Edits to a minibinder against a NifU-family Fe-S cluster assembly protein

The target was a NifU-family protein of the SUF iron-sulfur cluster assembly system, possibly a single domain of it. The site spanned several helices, the adjoining strands and two cysteine-bearing loops. The starting design was an 86-residue minibinder with four helices.

Target sequence: MDDFYREIILEHYKHPANRGSIPDATISHEEDNPLCGDRIRIDLLVKAEVVQDVKFSGQGCAISQASADMLTEEIKGKTLDEVRKLDKQFILIRVCN

Starting binder: SKEEDKKAFALIKKFAASQPNGEKLVKIVDFMEKNGASPTLTFVYALNYSHEAEKYGPDFEMDDDEDDPKTSAVFKVMLKILKELN

Predicted complex (target, then binder):
Amino acid sequence: MDDFYREIILEHYKHPANRGSIPDATISHEEDNPLCGDRIRIDLLVKAEVVQDVKFSGQGCAISQASADMLTEEIKGKTLDEVRKLDKQFILIRVCN
Amino acid sequence: SKEEDKKAFALIKKFAASQPNGEKLVKIVDFMEKNGASPTLTFVYALNYSHEAEKYGPDFEMDDDEDDPKTSAVFKVMLKILKELN
């Protein structure tokens, strides 16, 4: 199948693992992209230096929603040190661009 | 696993090659793989790059600035979370 990525996007869009919100979350941020109208909020529940739960909410296209679900799945259950390593990866992307 | 990751990156590169600015996007994916990015982060980046490149044309460059209107909402949120953790 040449369009395997479309199936991945649709699965995360239609059956997200982490859509929702966390009341009294440890960390919460919400941002938008005014050119697209996307709006994403991510809530983290952090206990003992571990991301114990994570949820995303908001609105956007299938790519935006699937991206939020995939990123929240990536960080759920990780230690804060493991999550901080993503910062190095974002810095490296800046250098590549 | 390492073998599973290599297979995932190969699929991500195949996706990237088919997208607008595909030659550049394949180089970015290869760079991310070589610098230890996970397949999931790399795929999300490539999806958002392709989505924005389609809208803005071949001179598009994805900015990681959380205040840039071209930066996707999901990346802006992640940058803010990472700032707070550091």

All structures and effects on binding came from computation, and none was measured. Each mutant was made from, and compared with, the best design up to that point, called the template. Edits always refer to binder residues.

(1) F31->E, A37->V and M62->F together left predicted binding about the same, and the template was kept. In helix 2, E31 still touched target C96 but lost the ring's contact with target L92. In the loops, V37 lay against target Q89 as alanine had, and F62 only grazed target N97, losing a backbone hydrogen bond.

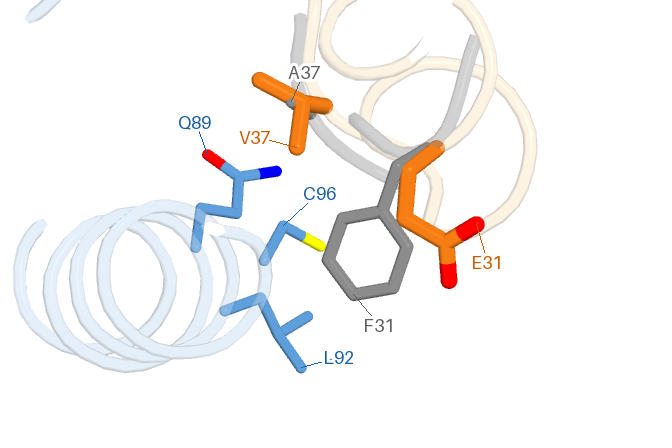
F31->E and A37->V with target Q89, L92 and C96; in the close-ups, old side chains are gray, new ones orange and target residues blue. Throughout, dashed lines are the polar contacts of just the one model drawn; only those that persist from model to model count as bonds in the text.

(2) A37->E with E52->K was predicted to be harmless, and neither was adopted. E37 kept the contact with target Q89. In helix 3, E52 had only brushed target N33 and C36, and K52 found no lasting partner, so reversing this charge had little to disturb.

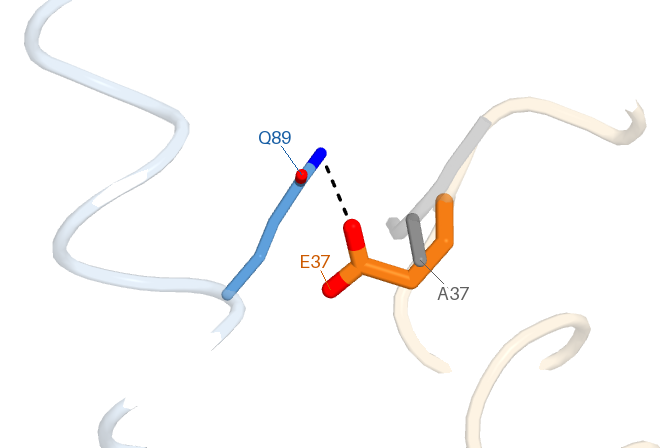
A37->E with target Q89.

(3) E66->D and L79->D produced no clear predicted gain or loss, so the template stood. In helix 4, position 79 traded packing against target F90 for a salt bridge with target R94, and the two may have offset each other. Loop residue 66 lost only a marginal contact with target E31.

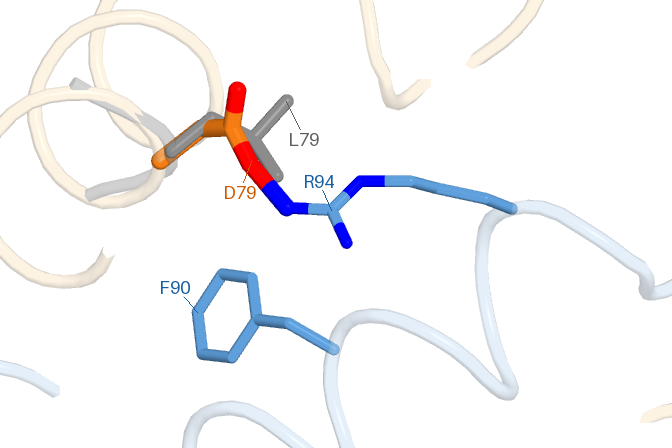
L79->D with target F90 and R94.

(4) K7->A, D64->L and V74->T were predicted to be neutral as a set and were dropped. Position 7 stayed away from the target. The loop aspartate at 64 had rested against target R94, whereas leucine also reached target F90 and I93. In helix 4, T74 kept valine's contacts with target S67 and A68 and hydrogen-bonded to the backbone of target S64. Burying a hydroxyl has a cost, which may have canceled the benefit of the added contacts.

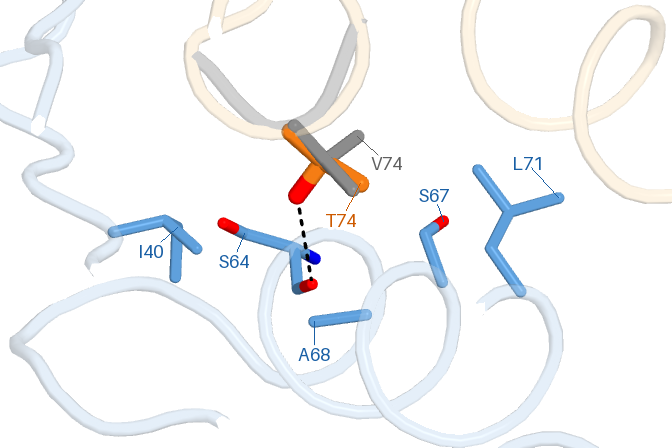
V74->T with target I40, S64, S67, A68 and L71.

(5) E52->F with D64->L was predicted to strengthen binding, and this mutant became the template. F52 lay against target N33 and C36, which glutamate had hardly reached, while L64 contacted target I93 as well as R94. Replacing two acids with nonpolar groups plausibly buried more surface. Leucine at 64 had brought no net gain in mutant 4, but its companion edits differed, so the credit could not be divided.

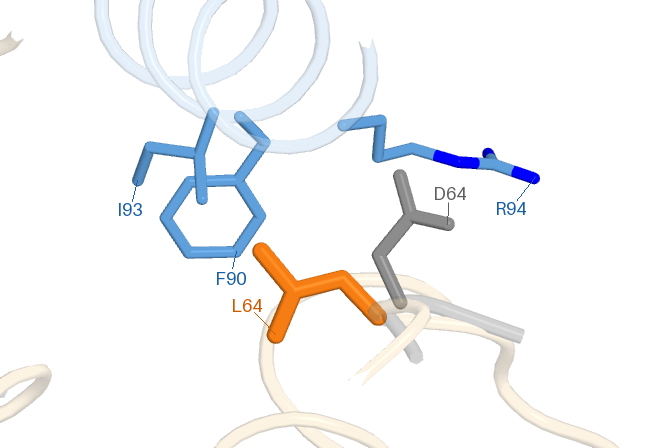
D64->L with target F90, I93 and R94.

(6) With F15->S and L82->V, predicted binding was essentially unchanged, and neither edit was retained. S15 in helix 1 still touched target Y5. In helix 4, the shorter V82 kept target D87 but withdrew from V83, L86 and F90. New binder contacts elsewhere, including F75 against target L71, may have compensated.

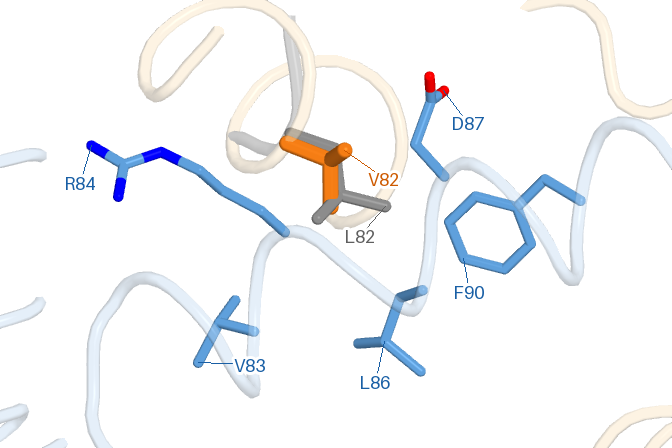
L82->V with target V83, R84, L86, D87 and F90.

(7) I12->M, F15->Q and Q19->P were predicted to be harmless but were not carried forward. Q15 stayed against target Y5, reached target M1 and hydrogen-bonded to the backbone of target D2. M12 only skimmed target Y5, and loop position 19 remained off the interface. As in mutant 6, an aromatic ring at 15 appeared dispensable.

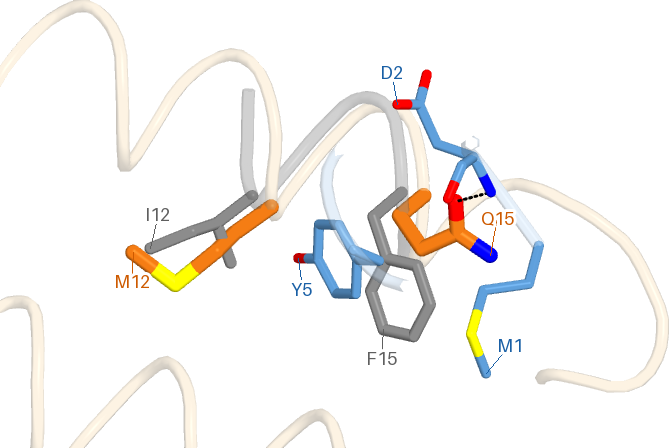
F15->Q and I12->M with target M1, D2 and Y5.

(8) I28->K and S72->A gave a predicted gain, and both entered the template. In helix 2, K28 preserved isoleucine's contact with target C96 and added a hydrogen bond to target N97, as a long chain with a polar tip can. Loop residue A72, like serine, scarcely touched target N33. Binder S38 also gained a backbone hydrogen bond with target Q89, and L41 reached target I93. Neither edit was tested alone.

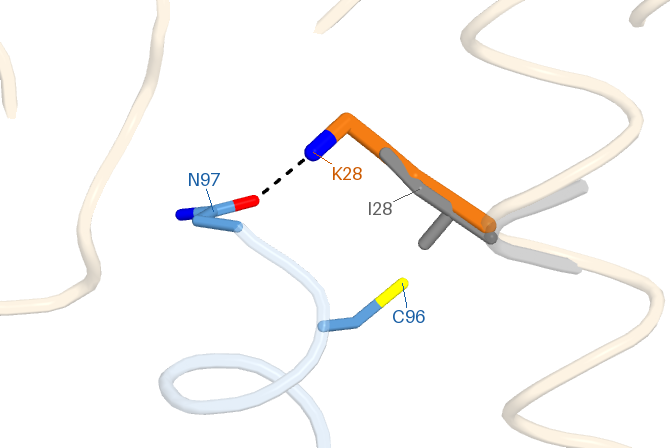
I28->K with target C96 and N97.

(9) K2->E, A37->V and D68->S were predicted to be helpful, and all three were carried forward. Positions 2 and 68 made no lasting target contact before or after. V37 extended beyond target Q89 to L92 and I93, a nonpolar patch suited to its branched side chain, and binder D65 gained a salt bridge with target R94. Valine had reached only Q89 in mutant 1, so any benefit from it probably depended on the surrounding sequence.

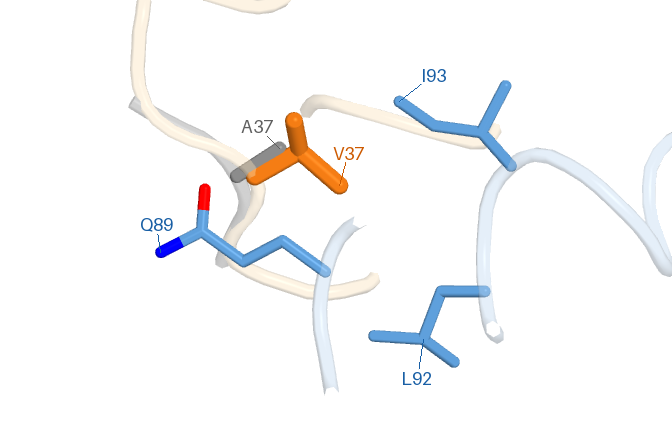
A37->V with target Q89, L92 and I93.

(10) T40->S, F75->W and K80->I were predicted to weaken binding and were discarded. In helix 3, S40 kept the hydrogen bond to target E74 but, lacking threonine's methyl group, lost target M70. Binder S38 lost its own bond to E74. In helix 4, W75 added target I93 to its contacts with L71 and F90, while I80 stayed against target H29 and E31 but could not form lysine's salt bridge with E31. Lost polar pairing or crowding by tryptophan could have been responsible.

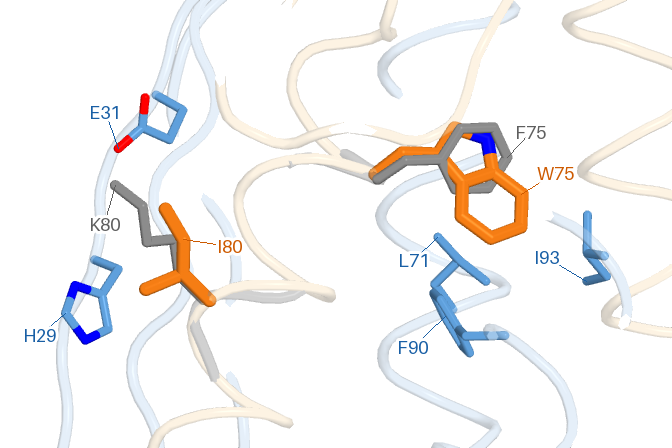
F75->W and K80->I with target H29, E31, L71, F90 and I93.

(11) F31->Y, H51->F and E61->D made no appreciable difference to predicted binding, and the template was kept. Each ring took over its predecessor's contacts, Y31 with target C96 and F51, in helix 3, with target C61 and I63. Loop position 61 stayed clear of the target. The salt bridge from binder D65 to target R94 disappeared without evident cost.

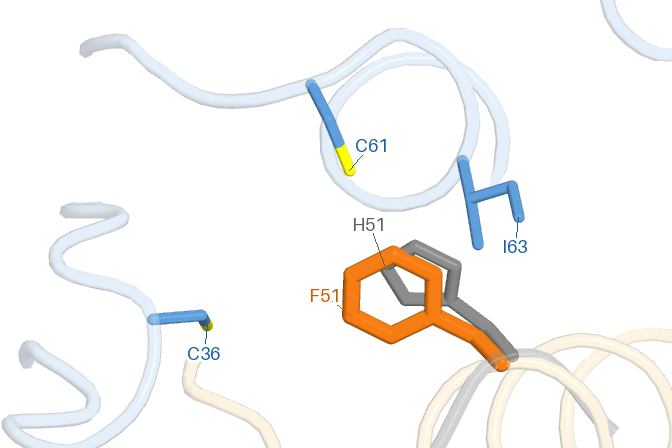
H51->F with target C36, C61 and I63.

(12) K28->Q with F31->Y was predicted to be neutral and was set aside. Both residues still lay against target C96, and Q28 hydrogen-bonded to target N97, a bond that lysine had not kept in the current template. A positive charge at 28 therefore seemed unnecessary.

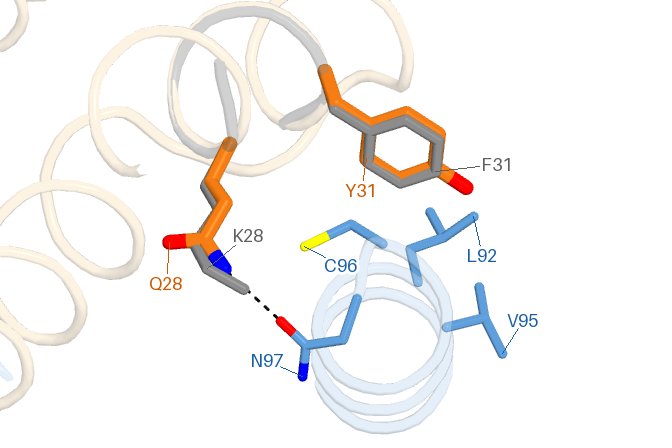
F31->Y and K28->Q with target L92, V95, C96 and N97.

(13) Y56->L and V77->K caused a large predicted loss and were rejected. In helix 3, L56 still touched target L35 but lost tyrosine's hydrogen bond to its backbone. In helix 4, V77 had sat against the target strands at H29, E30, E31, I40 and I42. Lysine lost I40, although it bonded to the backbone of E31. Binder P69 also lost its contacts with target N33 and P34, and A73 its contact with target D32. A long, charged chain may have fitted poorly here and displaced the neighboring loop, though Y56->L could have contributed.

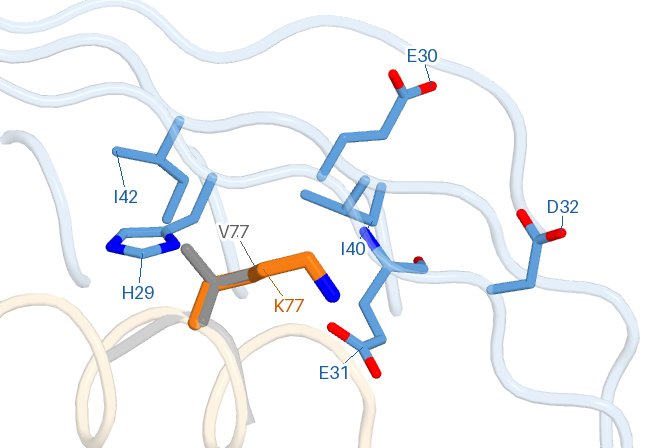
V77->K with target H29, E30, E31, D32, I40 and I42.

(14) After Y56->F and L82->M, predicted binding was about level, and the template stayed. F56 lay against target L35 and C36 with no hydrogen bond, suggesting that losing this bond did not by itself explain mutant 13. M82 kept target V83 and D87 but lost L86 and F90, so a thinner contact at 82 was again tolerated.

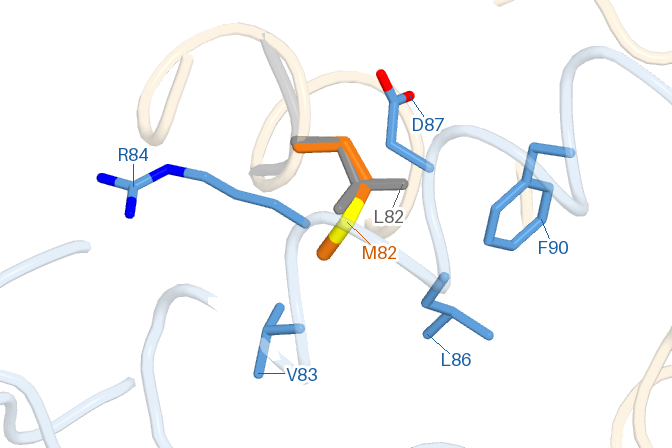
L82->M with target V83, R84, L86, D87 and F90.

(15) K14->R and F60->D were predicted to neither strengthen nor weaken binding, and were not kept. R14 in helix 1 came just within reach of target M1 and D2. Aspartate at loop position 60 gave up the ring's contact with target L35, but binder F52 now touched that leucine, perhaps making up for it.

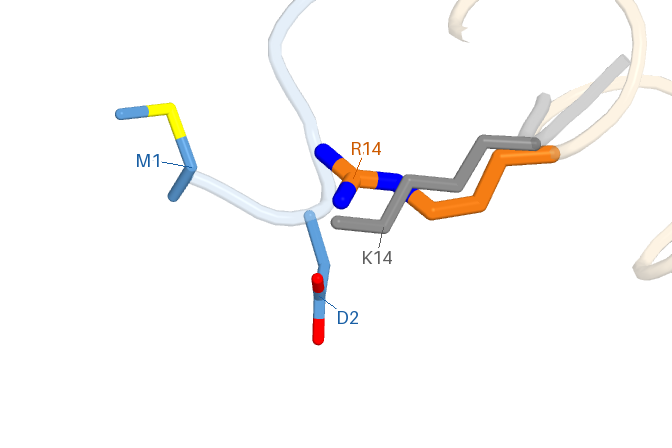
K14->R with target M1 and D2.

(16) K28->L with V77->S was predicted to be harmless, leaving the template in place. L28 only grazed target C96, so close contact from this position did not appear essential. S77 kept target I42 and hydrogen-bonded to the backbones of target E31 and I40. Set beside mutant 13, this suggested that position 77 could accept a small polar group, and that lysine's length or charge was a likelier problem than polarity itself.

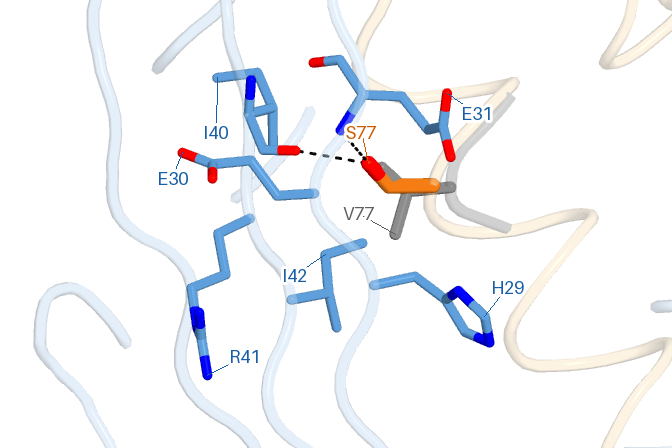
V77->S with target H29, E30, E31, I40, R41 and I42.

The best design was mutant 9, whose predicted binding was much stronger than that of the start, with a confidently modeled interface. It carried K2->E, I28->K, A37->V, E52->F, D64->L, D68->S and S72->A.

Final binder: SEEEDKKAFALIKKFAASQPNGEKLVKKVDFMEKNGVSPTLTFVYALNYSHFAEKYGPDFEMDLDEDSPKTAAVFKVMLKILKELN

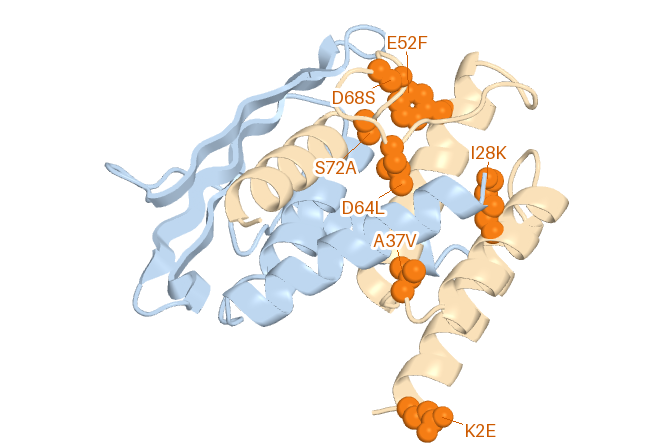
The whole final complex, with the target pale blue, the binder pale orange and the side chains that differ from the start as orange spheres.

The predictions favored a largely nonpolar interface carried by binder helices 3 and 4. Binder L41, F43, V44, Y45, V74, F75 and M78 covered the target helices around M70, L71, F90 and I93, while A73, V77, I81 and L85 faced the strands. Most of these were never varied, so their importance was inferred from contacts. The predicted gains came with nonpolar side chains at the margins (V37 and L64 near target I93, and F52 near target N33) and with the pair K28 and A72, always as combined edits.

Around this core, the favored designs kept polar partners for the target's acids, with binder S38 and T40 at target E74 and binder K80 at target E31. Position 77 suited a small residue, valine or serine, and position 56 an aromatic ring, whereas 15, 28, 31 and 82 were permissive. The predictions argued against lysine at 77 combined with leucine at 56, and against enlarging F75 while trimming T40 and removing the charge at 80. Extra hydrogen bonds or salt bridges did not reliably strengthen predicted binding.